User: Here is the target, the CRISPR-associated endonuclease Cas2 from an uncultured Methanobrevibacter species: MYTLISFDIKYKTNQVKIENILRHFGLKKIQNNTYIGKLNNLEINYIKNNISSTINNNDTLIIFPICDRCYSKKESFGGEIKFREDLYRVF

Here is the starting minibinder, 92 residues long: SPDDSAIVKVEKLDSDPDDIEFEFTITIRHNGETREFKFRIRRSDFGGFNDAIIIFRHEGFVFIFEIDLDRGRAKVSILAEDGTTFTADLKL

The two are predicted to dock like this:
């Protein structure tokens, strides 16, 4: 399932930890504090648990599950954003 | 502790007919203390998505809201610092 993750983390050290977790599961940074990629339910649960142990008070992280049809309708402007290569789509 | 519990309620607020707002009231009994939290979540907070998992820490608890607007359901999980977990499934 395509998954968009966006966060608002106060301390950079915690943000780096979260970003390392997201990159470990193959998510790609598409904007500041925003990552996208394809995850299964086990990977989403692992991320939920690791985020829960990492965030401080007033930190927030949001996970948006995206259906394949909704993902195919995405648009980008400005620079090229590289999505999963097996989809062969560039905007 | 064995007497720990959580009650989660949700109310649809009539504050903006074009942007549905939900208020979650969470009452947690933990280690002999009772605390109440209120959280408001708007449809517009989802940035146009119908599904979201919202994770944040507040006053020592981690709150996880798994919201499915298409099904009209929410799952709320609450994690205490000592590892105690509460879970509720709600109709929105």

Where do they meet?

Advisor: The binder's fourth strand pairs with the target's strand through backbone hydrogen bonds to Leu61 and Ile63. Nearby binder side chains reach the target's helix at Lys48, Ile51 and Ser52, its Ile55–Asn57 loop, and a hydrophobic patch of Leu4, Phe64 and Ile66. All structures and binding outcomes here are computed, not measured.

User: The first round is R57I. Binder Arg57 lies along the target's Ile55–Asn57 loop, hydrogen-bonds to the backbone of target Ser52 and Ile55, and pairs with Asn58. Can I order it without worrying about losing binding?

Advisor: No, predicted binding drops, and no reliable pose emerges. Short, branched isoleucine probably cannot replace a long side chain with a positive, hydrogen-bonding tip.

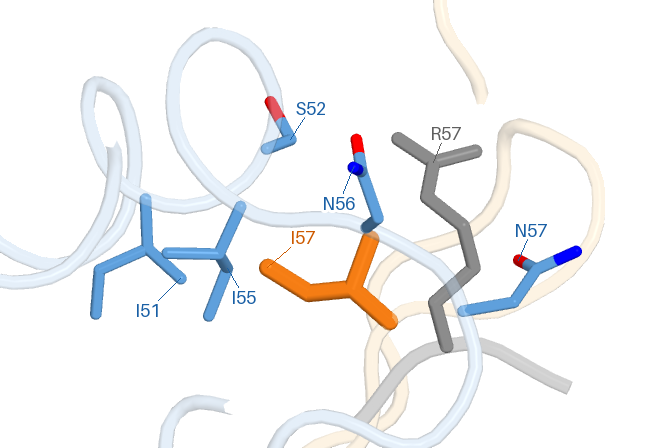
R57I near target Ile51, Ser52, Ile55, Asn56 and Asn57, with the old side chain gray, the new one orange and target residues blue. Only one of the repeated predictions is pictured each time, with dashes for its possible hydrogen bonds; the text goes by what most predictions agree on, which may be fewer bonds.

User: Binder Gly60, in a loop, just grazes target Asn57. Could you help me understand how G60Y affects recognition?

Advisor: Predicted recognition suffers, and the binder's placement becomes uncertain. The loop may need a backbone shape that glycine adopts more easily than tyrosine.

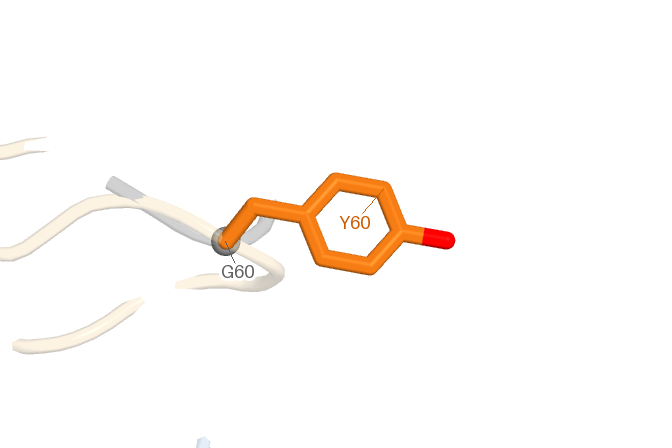
G60Y, with no target residue close enough to draw.

User: Val62, on the binder's fifth strand, rests against target Ser52. Is it correct that V62N outperforms the current lead?

Advisor: No, it is predicted to underperform, with no dependable pose. Valine suits strands and offers a nonpolar surface to the helix; asparagine likely weakens both roles.

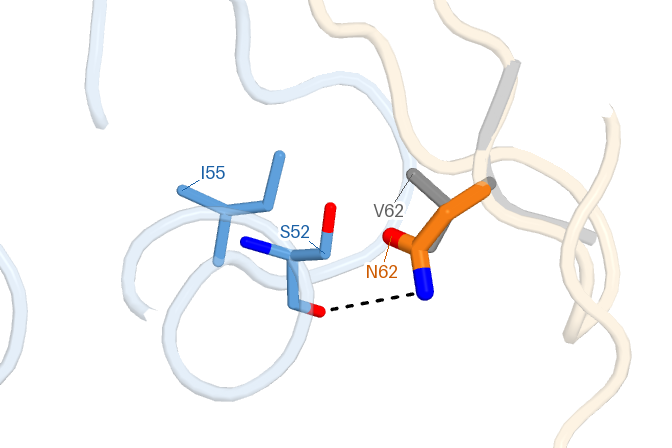
V62N beside target Ser52 and Ile55.

User: Asp51, on the binder's fourth strand, sits against target Pro65. Which way does D51P shift affinity?

Advisor: Downward, by prediction, and the pose is unresolved. Proline restricts the backbone and lacks an amide hydrogen, which may distort the pairing strand.

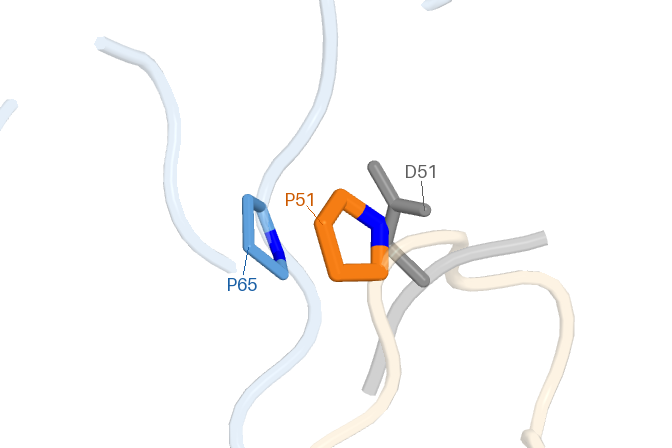
D51P laid onto the earlier design's pose, beside target Pro65.

User: Can I order D51R, at that same contact with Pro65, without losing binding?

Advisor: Yes, predicted binding improves, and this becomes the current lead. Arg51 also leans on Pro65, so the contacts do not explain the gain. Unlike proline, arginine fits readily in a strand.

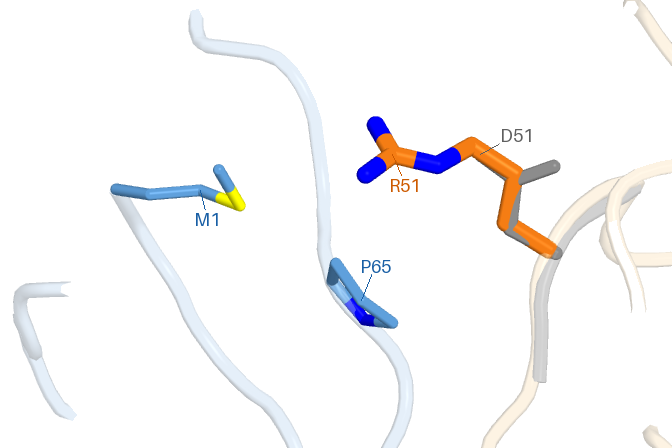
D51R near target Met1 and Pro65.

User: Binder Ile54, in the pairing strand, touches target Ile62. What does I54V do to recognition?

Advisor: It suffers in the prediction, which yields no trustworthy pose. Valine also favors strands, so the likely cost is the missing carbon in a close hydrophobic fit.

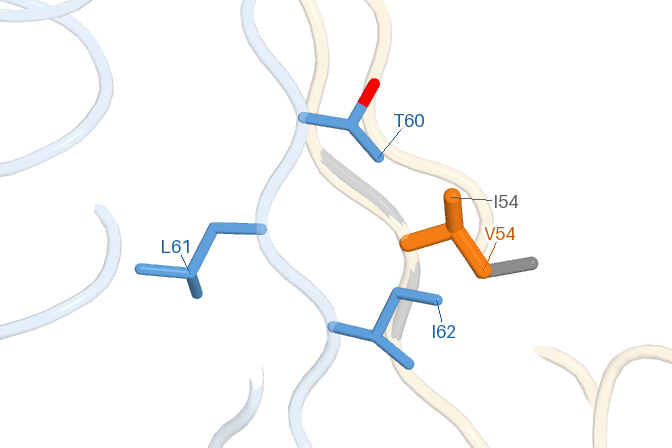
I54V beside target Thr60, Leu61 and Ile62.

User: Back to binder Arg57, along the target's loop. Does R57T outperform the current lead?

Advisor: No, it is predicted to do far worse, without a settled pose. Threonine can hydrogen-bond, but like isoleucine it is short and uncharged, suggesting that polarity alone is insufficient.

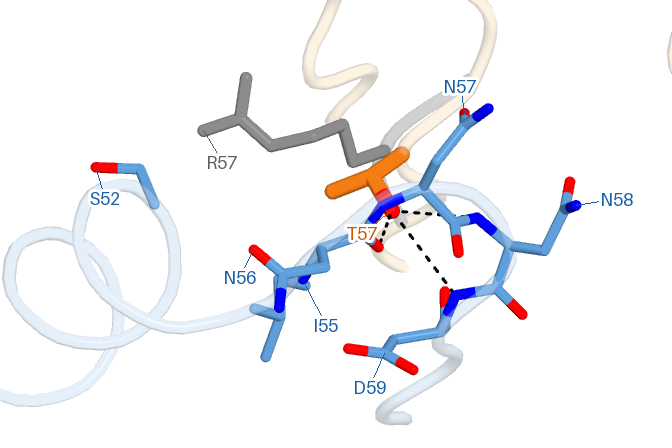
R57T near target Ser52 and Ile55 through Asp59.

User: Phe46, in a binder loop, contacts target Phe64. Predict the direction of affinity with F46I.

Advisor: Neither direction; predicted affinity is about the same, and the current lead stays. Ile46 only brushes Phe64, and binder Phe49 loses contact with target Leu4 and Ile66. This ring seems dispensable, at least when another hydrophobic side chain replaces it.

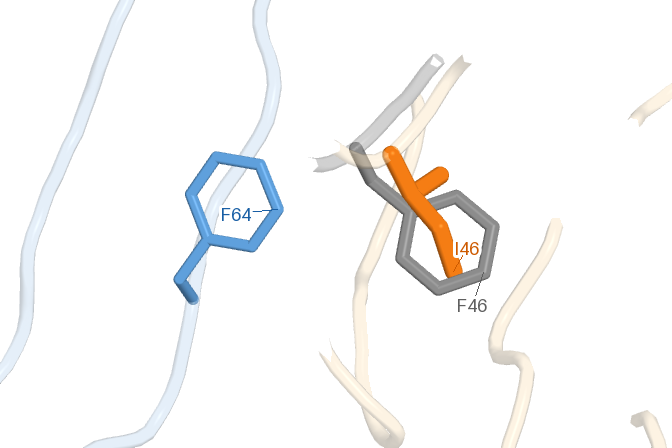
F46I beside target Phe64.

User: Ile64, on the binder's fifth strand, only lightly touches target Lys48 and Ser52. Can I safely order I64S?

Advisor: No, predicted binding falls sharply, and no convincing pose remains. Such light contacts hardly explain that. Isoleucine may support the binder's sheet and shield neighboring contacts in ways that small, polar serine cannot.

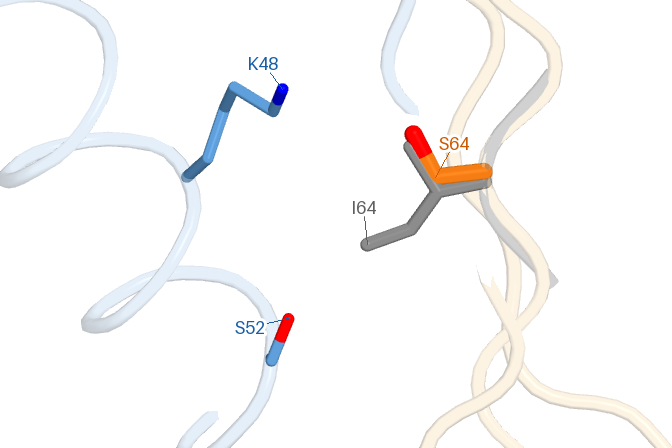
I64S near target Lys48 and Ser52.

User: How does R57E affect recognition, given binder Arg57's hydrogen bonds to the target's backbone?

Advisor: Predicted recognition suffers badly, leaving the pose in doubt. Glutamate has some reach, but its negative tip cannot donate hydrogen bonds to backbone carbonyls and may be repelled by target Asp59.

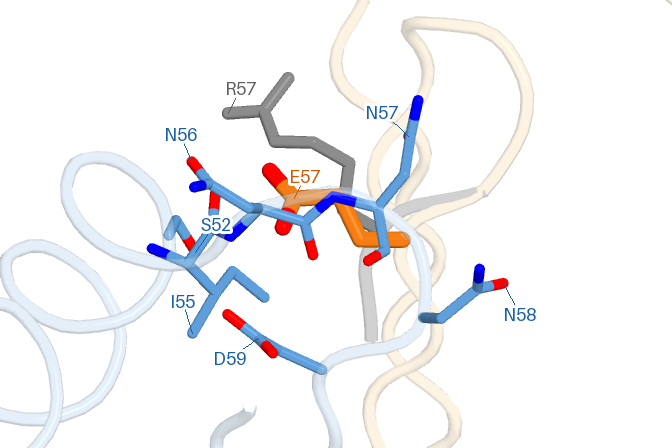
R57E laid onto the earlier design's pose, near target Ser52 and Ile55 through Asp59.

User: Binder Phe49 reaches from a loop onto target Leu4, Phe64 and Ile66. Is it correct that F49S beats the current lead?

Advisor: No, it underperforms by a large predicted margin, with no reliable placement. Serine presumably leaves the hydrophobic patch uncovered. F46I sheds only part of this packing, whereas here the whole ring goes.

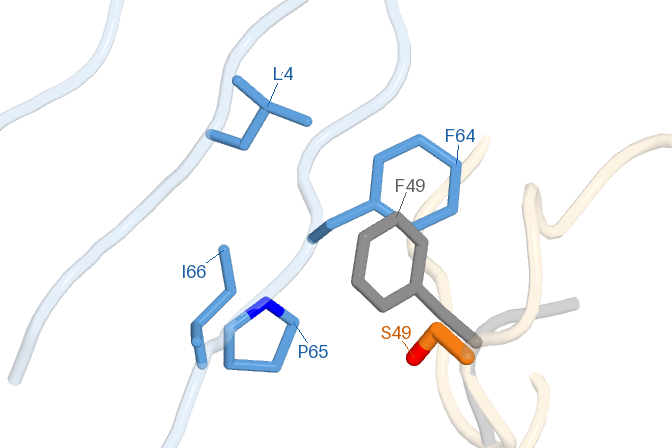
F49S near target Leu4, Phe64, Pro65 and Ile66.

User: Glu66, on the binder's fifth strand, forms a salt bridge with target Lys48. Which way does E66Q move affinity?

Advisor: Steeply downward, in the prediction, and the pose is uncertain. Glutamine keeps nearly the same shape while dropping the charge, so the attraction to Lys48 is probably what matters.

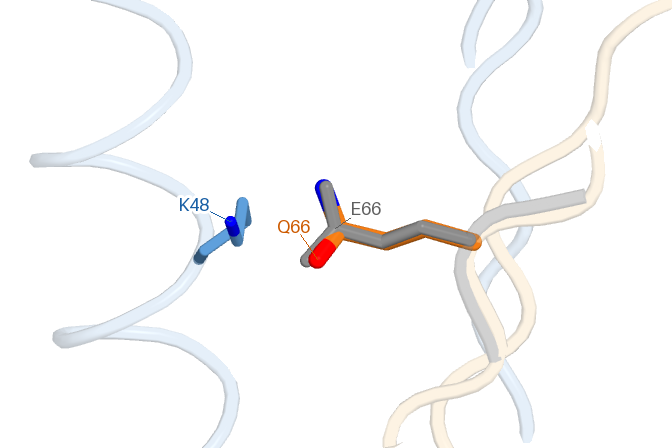
E66Q laid onto the earlier design's pose, beside target Lys48.

User: Asn50, in a binder loop, has no consistent contact with the target. Can I order N50P without losing binding?

Advisor: Yes, binding is expected to improve, and N50P joins D51R in the current lead. Pro50 makes no lasting contact either, so the effect seems indirect. It may stiffen the loop between Phe49 and the pairing strand, a better setting for proline than position 51 within the strand.

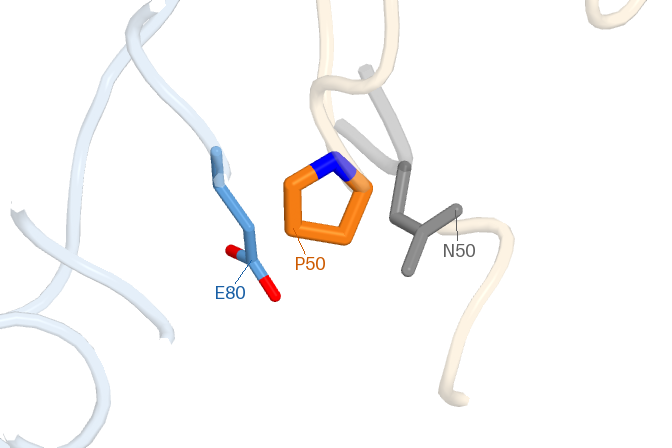
N50P with the old binder laid onto the new pose, near target Glu80.

User: Binder Arg57 still lies along the target's loop, bonding to the backbone of Ser52 and Ile55. What does R57K mean for recognition?

Advisor: Predicted recognition improves, and the mutation is carried forward. Lys57 gives up those two hydrogen bonds but keeps the loop packing and pairs its backbone with target Asp59 as well as Asn58. Elsewhere, binder Phe37 meets target Val90, and binder Lys38 forms a backbone hydrogen bond with target Arg89, although binder Arg40 comes near that like charge. Taken with isoleucine, threonine and glutamate, this suggests that length and positive charge matter more than arginine's particular bonds.

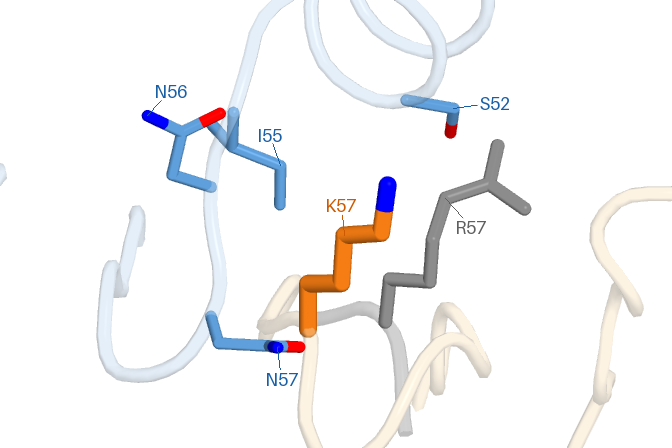
R57K near target Ser52, Ile55, Asn56 and Asn57.

User: Glu36, on the binder's third strand, touches target Phe91 and shares a backbone hydrogen bond with it. Does E36W outperform the current lead?

Advisor: No, it is predicted to underperform. Trp36 holds no regular target contact, and binder Phe37 loses Val90, though binder Phe49 gains target Ile81. The bulky ring may disturb pairing with the target's tail.

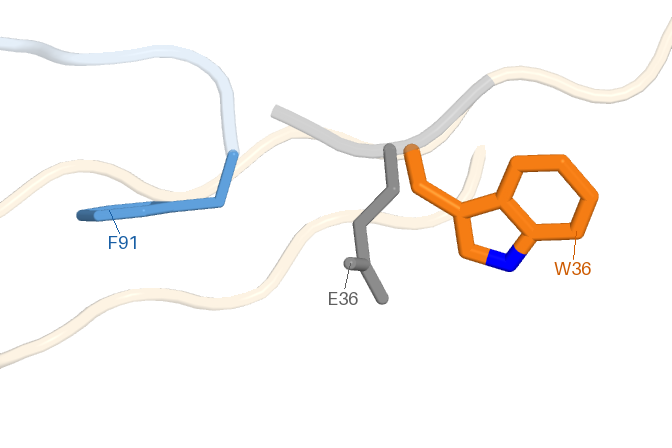
E36W beside target Phe91.

User: Phe56, on the binder's fourth strand, lies against target Thr60 and Tyr88. Predict how F56M shifts affinity.

Advisor: Upward; predicted affinity rises, and this becomes the current lead. Met56 keeps Thr60 but releases Tyr88. Binder Phe37 switches from Val90 to Tyr88, binder His58 gains a hydrogen bond to target Asn58, and binder Ile53 loses its contact with Lys48. Flexible methionine may leave room for the tail to settle against the binder's third strand.

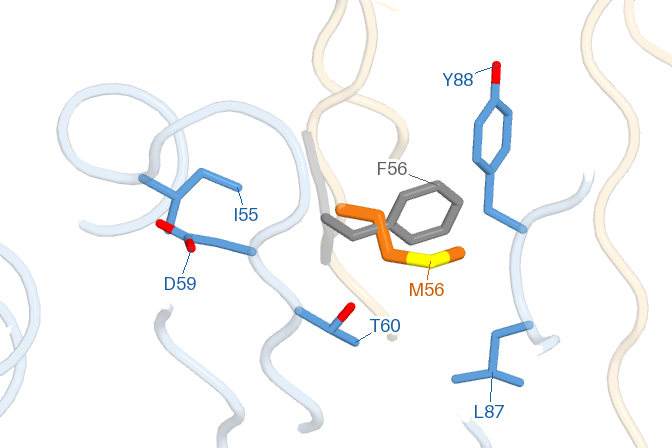
F56M near target Ile55, Asp59, Thr60, Leu87 and Tyr88.

User: Which design is best overall?

Advisor: The one carrying N50P+D51R+F56M+R57K, which is predicted to bind far better than the start and has a confidently modelled interface: SPDDSAIVKVEKLDSDPDDIEFEFTITIRHNGETREFKFRIRRSDFGGFPRAIIIMKHEGFVFIFEIDLDRGRAKVSILAEDGTTFTADLKL

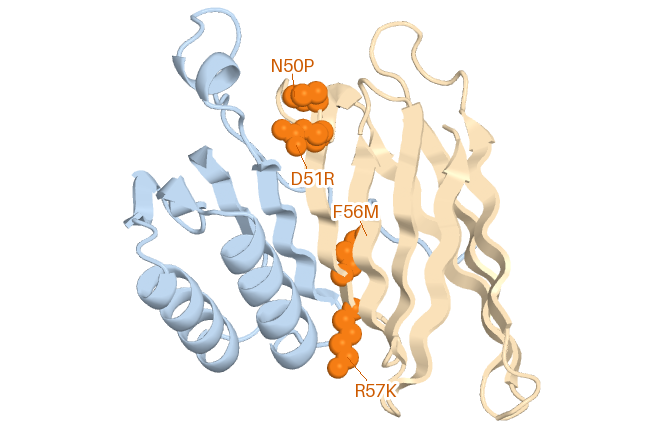
The final complex, with the target pale blue, the binder pale orange and side chains that differ from the start as orange spheres.

User: What does this target want from a binder?

Advisor: The predictions favor a strand paired with the target's Asn58–Ile63 backbone, flanked by well-fitted hydrophobic side chains. On the binder, that means Phe49 over target Leu4, Phe64 and Ile66, Ile54 against target Ile62, and Ile55, Val62 and Ile64 facing the helix. They also favor a negative charge at binder position 66 for target Lys48, and a long, positive side chain at 57, with lysine ahead of arginine.

The final model also holds the target's tail: binder Lys38 and Arg40 pair with the backbone of target Arg89 and Leu87, Phe37 and Phe39 meet target Tyr88, and Glu21 and Asp45 form salt bridges with target Arg84. Those binder positions remain untested by mutation. Methionine at 56, proline at 50 and arginine at 51 are each preferred to the starting residue, while position 46 tolerates isoleucine.

The predictions argue against proline at 51, tyrosine for Gly60, tryptophan at 36, short or acidic residues at 57, neutralizing Glu66, and smaller or more polar replacements at 49, 54, 62 and 64.